The target is acyl carrier protein from Actinomycetes, with this sequence: MADNAEILSGLSEIVEEVAGIDAGDVSAEKSFVDDLDIDSLSMVEIAVQAEDKFGVKIPDEQLAELKTVGDAVDYIAKNQ

The starting binder is a 70-residue minibinder: SEAMKAEARKPLNARKLELFREYRELKRGLRRAQAQGEGDDSPYVRRLQRQMAAVRRKDDVVLAQLAALN

Computed backbone of the complex, before any changes:
Amino acid sequence: MADNAEILSGLSEIVEEVAGIDAGDVSAEKSFVDDLDIDSLSMVEIAVQAEDKFGVKIPDEQLAELKTVGDAVDYIAKNQ
Amino acid sequence: SEAMKAEARKPLNARKLELFREYRELKRGLRRAQAQGEGDDSPYVRRLQRQMAAVRRKDDVVLAQLAALN
């Protein structure tokens, strides 16, 4: 079971792979859309990789509600 | 009118959800193939990648249609 710091680090690496954003520029307060310019289908790709890495399920309806990186970290932490 | 725009958005939003679901399943299939050792030279992997690109193009059309309603 990963703690929040491990989840943030792993999610940052996924974001870098999918969107080409330096993992060091990814932090909990960043908005996927407004700050990181991540489009909706790229969010699907991120979600699929996070599901594999952390052993969670992220329904499409829930994915739409994860606005910031911290929202995603919190969701993953709660649903491991 | 605002009501006419809201009604026009309903089928476009439903279409986006369908495209999201299709894209998600294709991405899951691609990751399964890659985990089994299939690379970019696999006809199956290439087919999945082409299908994902097609879904992205369809999604771009729907986004443009939604933008035209604003």

All structures and binding effects described here come from computational prediction, not from measurement.

What does isoleucine in place of Asp59 do in the binder's second helix? Predicted affinity falls, so the starting design remains the parent, the best design so far. Asp59 rests against the target's Leu41, which might seem to invite a hydrophobic replacement. The mutant cannot be placed reliably on the target, however, so no new contacts explain the loss.

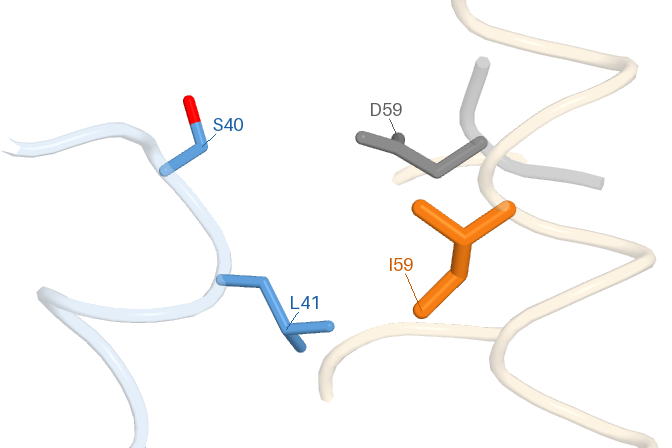
Isoleucine (orange) in place of the binder's Asp59 (gray), with the target's Ser40 and Leu41 in blue. These views use one predicted model apiece and draw its polar contacts as dashes; only those that persist from model to model count as bonds in the text.

How does aspartate in place of Arg56, one turn earlier in that helix, fare? It is expected to hurt badly and is not kept. Arg56 forms salt bridges with the target's Asp39 and Glu45 and lies against Leu41, whereas the mutant has no dependable binding pose. A negative charge facing those carboxylates probably turns attraction into repulsion.

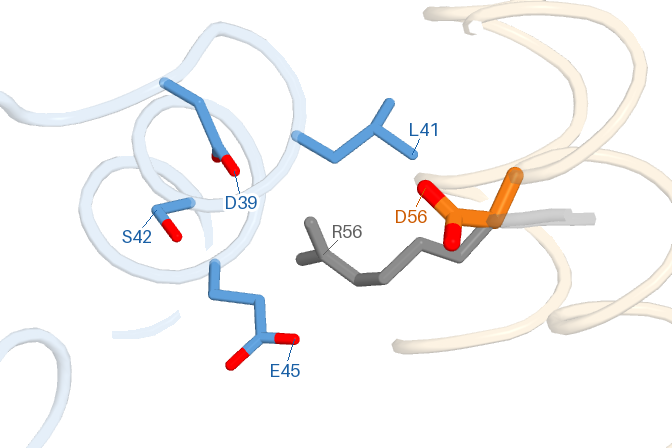
Aspartate in place of Arg56, with the target's Asp39, Leu41, Ser42 and Glu45.

What about lysine in place of Arg56 together with valine in place of Asp59? Predicted affinity decreases, and the parent stands. Lys56 still touches the target's Leu41 but forms neither of arginine's salt bridges. Val59 makes no lasting contact, and the binder's Tyr23 loses touch with the target's Val44. This mutant alone cannot show which change is responsible.

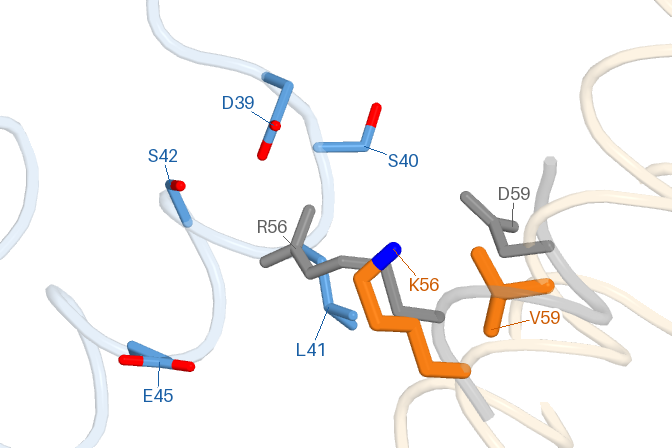
Lysine in place of Arg56 and valine in place of Asp59, with the target's Asp39, Ser40, Leu41 and Glu45.

What follows from alanine in place of Pro11, in the first helix, plus glutamine in place of Arg56? The pair is predicted to be strongly deleterious and is dropped. The mutant's position on the target becomes uncertain. Since Pro11 has no stable contact in the parent, suspicion falls on the loss of positive charge near the target's Asp39 and Glu45, though neither change is isolated.

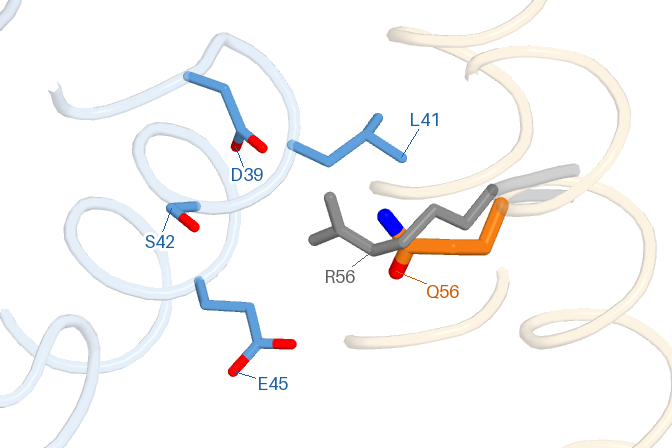
Glutamine in place of Arg56, with the target's Asp39, Leu41 and Glu45.

What happens with methionine in place of Phe20, in the first helix? Predicted affinity rises sharply, and this mutant becomes the parent. Met20 keeps phenylalanine's contacts with the target's Ser40 and Val44 and also reaches its Asp60. Nearby, the binder's Leu17 settles against the target's Asp60 and Glu61, and the binder's Arg21 gains a backbone hydrogen bond with that same aspartate. The binder's Arg31 gives up its packing against the target's Asp52. A slim, flexible side chain may let the helix seat more comfortably than a rigid ring does.

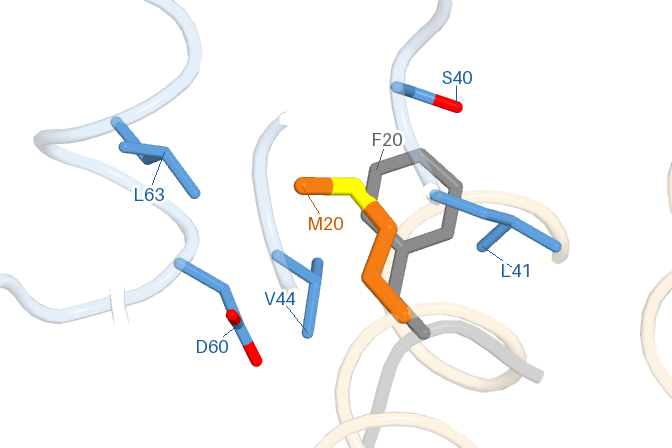
Methionine in place of Phe20, with the target's Ser40, Val44, Asp60 and Leu63.

Two turns along the same helix, what is the effect of valine in place of Lys27? Predicted affinity increases, and Val27 joins Met20 in the parent. Lysine lies against the target's Glu45 and Val48 and forms a salt bridge with the glutamate, while valine touches only Val48. A compact hydrophobic partner for Val48 may be worth more than a salt bridge that ties down a flexible lysine, although the contacts alone do not establish this.

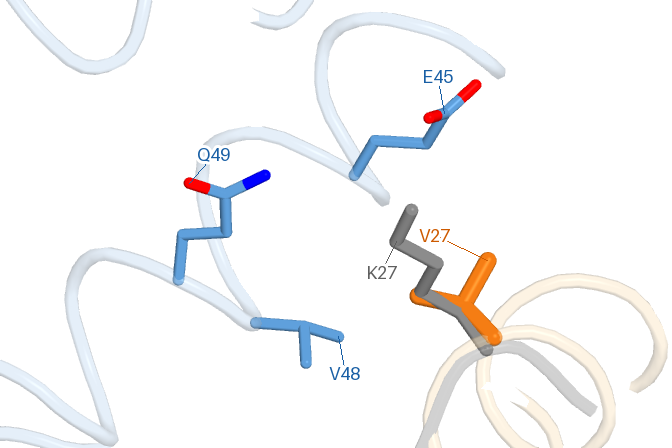
Valine in place of Lys27, with the target's Glu45, Val48 and Gln49.

How does the binder respond to arginine in place of both Met20 and Tyr23? Predicted affinity falls steeply, and neither change is kept. In the parent, both residues cover the target's Val44, and Tyr23 also touches its Leu41 and hydrogen-bonds to its Glu45. No reliable complex emerges for the mutant. Although the target is acidic overall, this patch is largely nonpolar, and burying charges on it is probably costly.

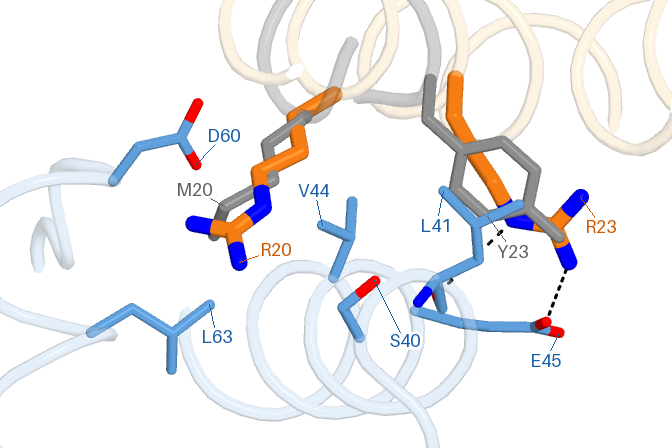
Arginine in place of Met20 and Tyr23, with the target's Ser40, Leu41, Val44, Glu45 and Asp60.

What of leucine in place of Met20, with alanine in place of Gly29 further along the helix? The combination is predicted to be neutral, so the parent stays. Leu20 holds on to the target's Ser40 and Val44 but not its Asp60, and the binder's Leu17 loses its contacts. Position 29 has no steady partner with either residue. Unless alanine is masking a loss, another nonaromatic hydrophobic side chain can serve at position 20, and the Leu17 contacts are dispensable.

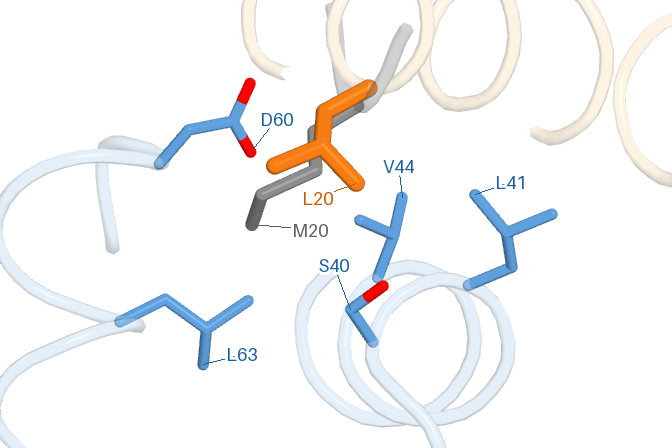
Leucine in place of Met20, with the target's Ser40, Val44 and Asp60.

How does phenylalanine in place of Met20 combine with glycine in place of Val27? Predicted affinity decreases greatly, and the mutant is set aside. Phe20 touches the target's Val44 and Asp60 but not Ser40, while Gly27 only grazes Val48. The binder also loses the Leu17 contacts and a salt bridge from its Arg21 to the target's Glu61. Both changes may contribute, since the ring is back and glycine, a poor helix former, has no side chain to cover Val48.

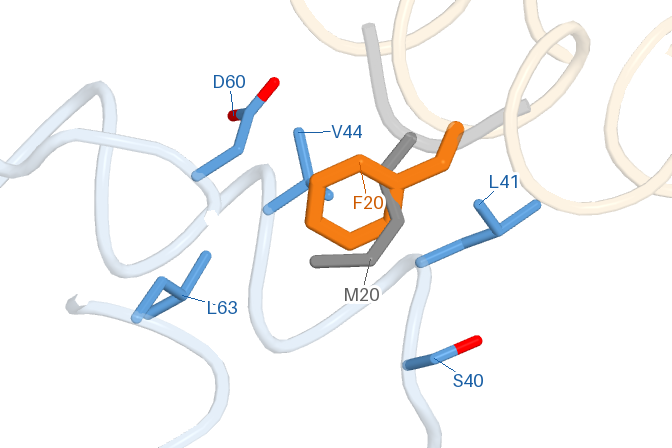
Phenylalanine in place of Met20, with the target's Ser40, Val44 and Asp60.

What does lysine in place of Arg56 do on its own? Predicted affinity is about unchanged, and the parent keeps arginine. Lysine retains the contact with the target's Leu41 but loses the salt bridges to Asp39 and Glu45. A positive charge near these acids may therefore matter more than exact pairing. This also casts suspicion on Val59 in the earlier lysine and valine mutant, although that had a different parent.

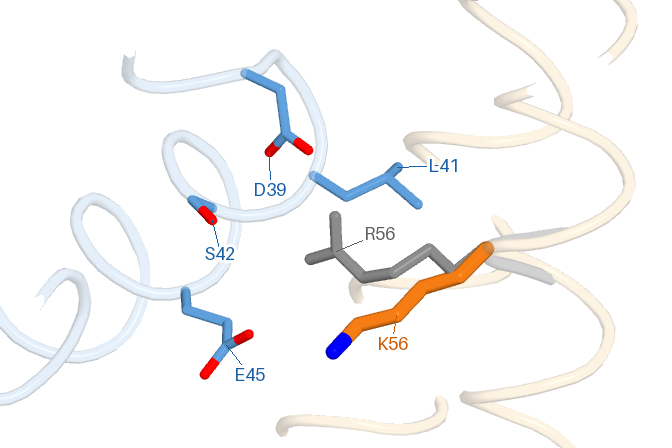
Lysine in place of Arg56, with the target's Asp39, Leu41 and Glu45.

What comes of phenylalanine in place of Met20 alongside proline in place of Arg31, both in the first helix? Together they are expected to hurt severely and are not carried forward. The ring adds contacts with the target's Leu41 and Leu63, but Pro31 loses arginine's contact with Gln49 and its salt bridge to Asp52. The bridge from the binder's Arg21 to the target's Glu61 also goes. Proline lacks a backbone amide hydrogen and may distort the helix, adding to any cost of the ring.

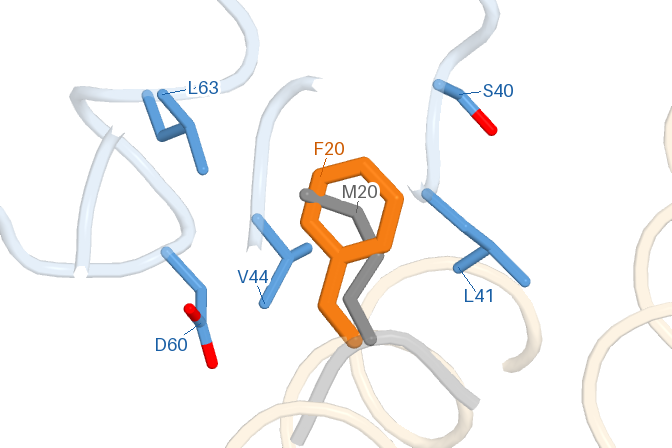
Phenylalanine in place of Met20, with the target's Leu41, Val44 and Leu63.

And proline in place of Arg21 with valine in place of Arg56? Predicted affinity falls, leaving the parent as it is. Salt bridges to the target's Glu61, Asp39 and Glu45 disappear, with Pro21 merely brushing the target's Asp60 and Val56 scarcely reaching Leu41. The binder's Leu17 disengages, and its Asp59 sits near the like charge of the target's Asp39. Lost charge attraction and a proline within the first helix are both plausible causes.

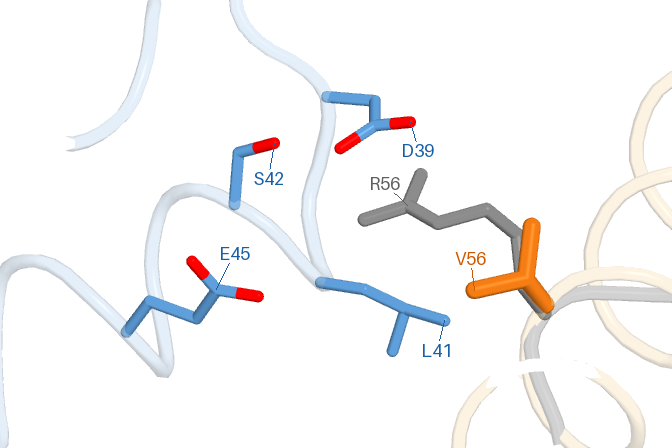
Valine in place of Arg56, with the target's Asp39, Leu41 and Glu45.

What results from tyrosine in place of Arg28, in the first helix, with serine in place of the binder's Leu63, in the second? The pair is predicted to be beneficial, and both changes enter the parent. Like arginine, Tyr28 lies against the target's Val48, but it meets Glu51 with a hydrogen bond instead of a salt bridge. Its ring may cover the valine better while its hydroxyl satisfies the acid. Position 63 has no persistent target contact before or after, yet an indirect contribution cannot be excluded. The gain comes even though the binder's Asp60 now lies near the target's similarly charged Asp39.

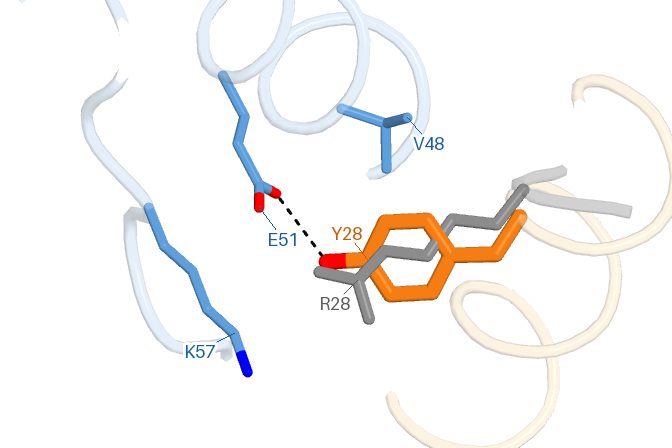
Tyrosine in place of Arg28, with the target's Val48, Glu51 and Lys57.

How does tyrosine in place of Met20 perform? Predicted affinity falls a long way, so methionine stays. In this parent, Met20 touches the target's Ser40, Val44, Asp60 and Leu63. Tyrosine keeps all of these and adds Leu41 and Ala64, and the binder's Asp60 is no longer close to the target's Asp39. These contacts do not explain the loss. Possibly the rigid ring fits awkwardly and its hydroxyl is costly to bury.

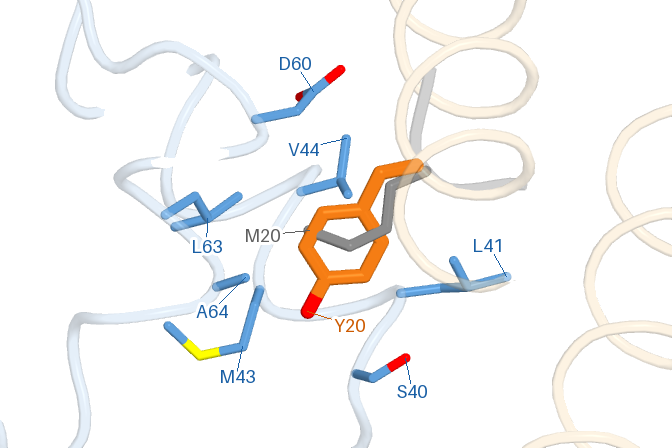
Tyrosine in place of Met20, with the target's Leu41, Met43, Val44, Leu63 and Ala64.

What if phenylalanine in place of Met20 accompanies lysine in place of Arg56? This mutant is predicted to be highly deleterious and is discarded. Phe20 adds the target's Leu41 to methionine's contacts, while Lys56 keeps Leu41 and the bridge to Asp39 but loses Glu45. Elsewhere, the binder's Arg31 reaches the target's Val48, and one like-charge pairing replaces another: the binder's Asp60 leaves the target's Asp39 as the binder's Arg24 nears the target's Lys57. Lysine's earlier neutrality makes the ring the likelier cause, though the changes may compound each other.

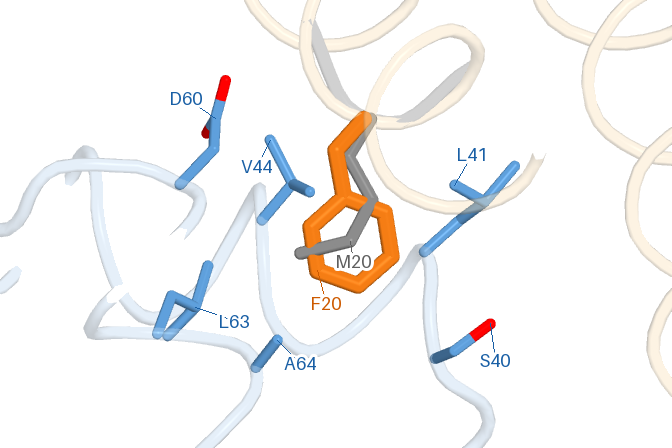
Phenylalanine in place of Met20, with the target's Ser40, Leu41, Val44 and Leu63.

What does phenylalanine in place of Met20 do by itself? Predicted affinity decreases, though less than with Lys56 alongside, and the parent is retained. The ring keeps methionine's contacts and extends to the target's Leu41 and Ala64, while the binder's Asp60 again leaves the target's Asp39. As with tyrosine, touching more residues brings no advantage, which suggests that shape matters more than reach here.

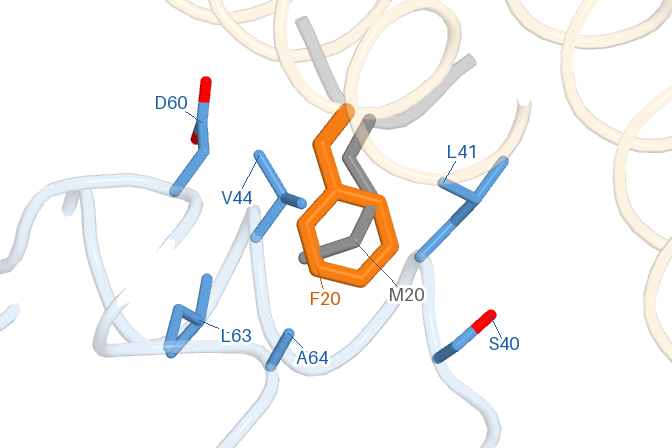
Phenylalanine in place of Met20, with the target's Leu41, Val44, Leu63 and Ala64.

How does phenylalanine in place of Tyr23, in the first helix, compare with the parent? It is expected neither to help nor to hurt appreciably, and tyrosine stays. The ring still rests on the target's Leu41, Val44 and Glu45, losing only the hydrogen bond to Glu45. Packing by the ring therefore appears to matter more than the hydroxyl.

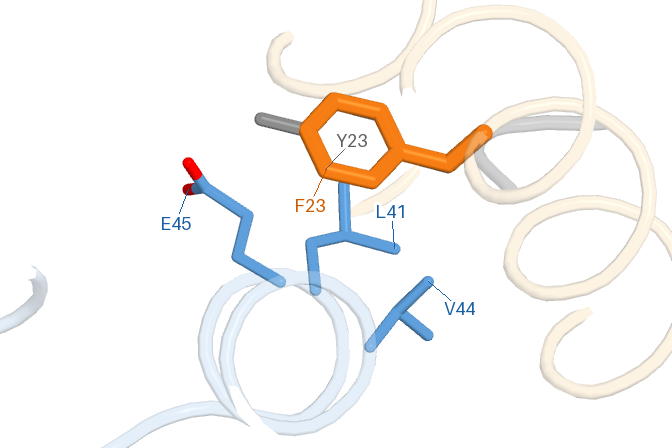
Phenylalanine in place of Tyr23, with the target's Leu41, Val44 and Glu45.

The best design overall has methionine in place of Phe20, valine in place of Lys27, tyrosine in place of Arg28 and serine in place of Leu63. Its interface is modelled with confidence, and its predicted affinity is far above that of the starting binder.

Its sequence is: SEAMKAEARKPLNARKLELMREYRELVYGLRRAQAQGEGDDSPYVRRLQRQMAAVRRKDDVVSAQLAALN

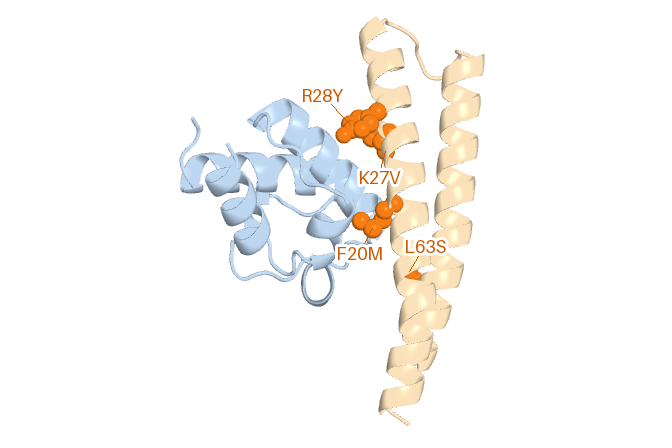
The whole final complex, with the target in pale blue, the binder in pale orange and side chains that differ from the start as orange spheres.

Against this target, the predictions favor a binder that covers Leu41, Val44 and Val48 with nonpolar surface and meets the surrounding acids with positive charge. The binder's first helix carries most of the interface. Position 20 does best with a nonaromatic hydrophobic residue, methionine or apparently leucine. Position 23 accepts either tyrosine or phenylalanine, and valine at 27 suits the target's Val48. Tyrosine at 28, assessed only together with Ser63, spans the target's Val48 and Glu51.

Around this core, the binder's Arg21 pairs with the target's Glu61, Arg24 with Glu51 and Asp60, and Arg31 with Asp52, although no mutant isolates their contributions. On the second helix, the predictions favor arginine at 56, with lysine tolerated as a single change, and aspartate at 59, beside the target's Ser40 and Leu41. They argue against aromatic rings at 20, a negative charge at 56 and isoleucine at 59. On the weaker evidence of paired changes, they also discourage uncharged residues at 56, valine at 59, arginine at 20 and 23, and glycine or proline along the binding face of the first helix.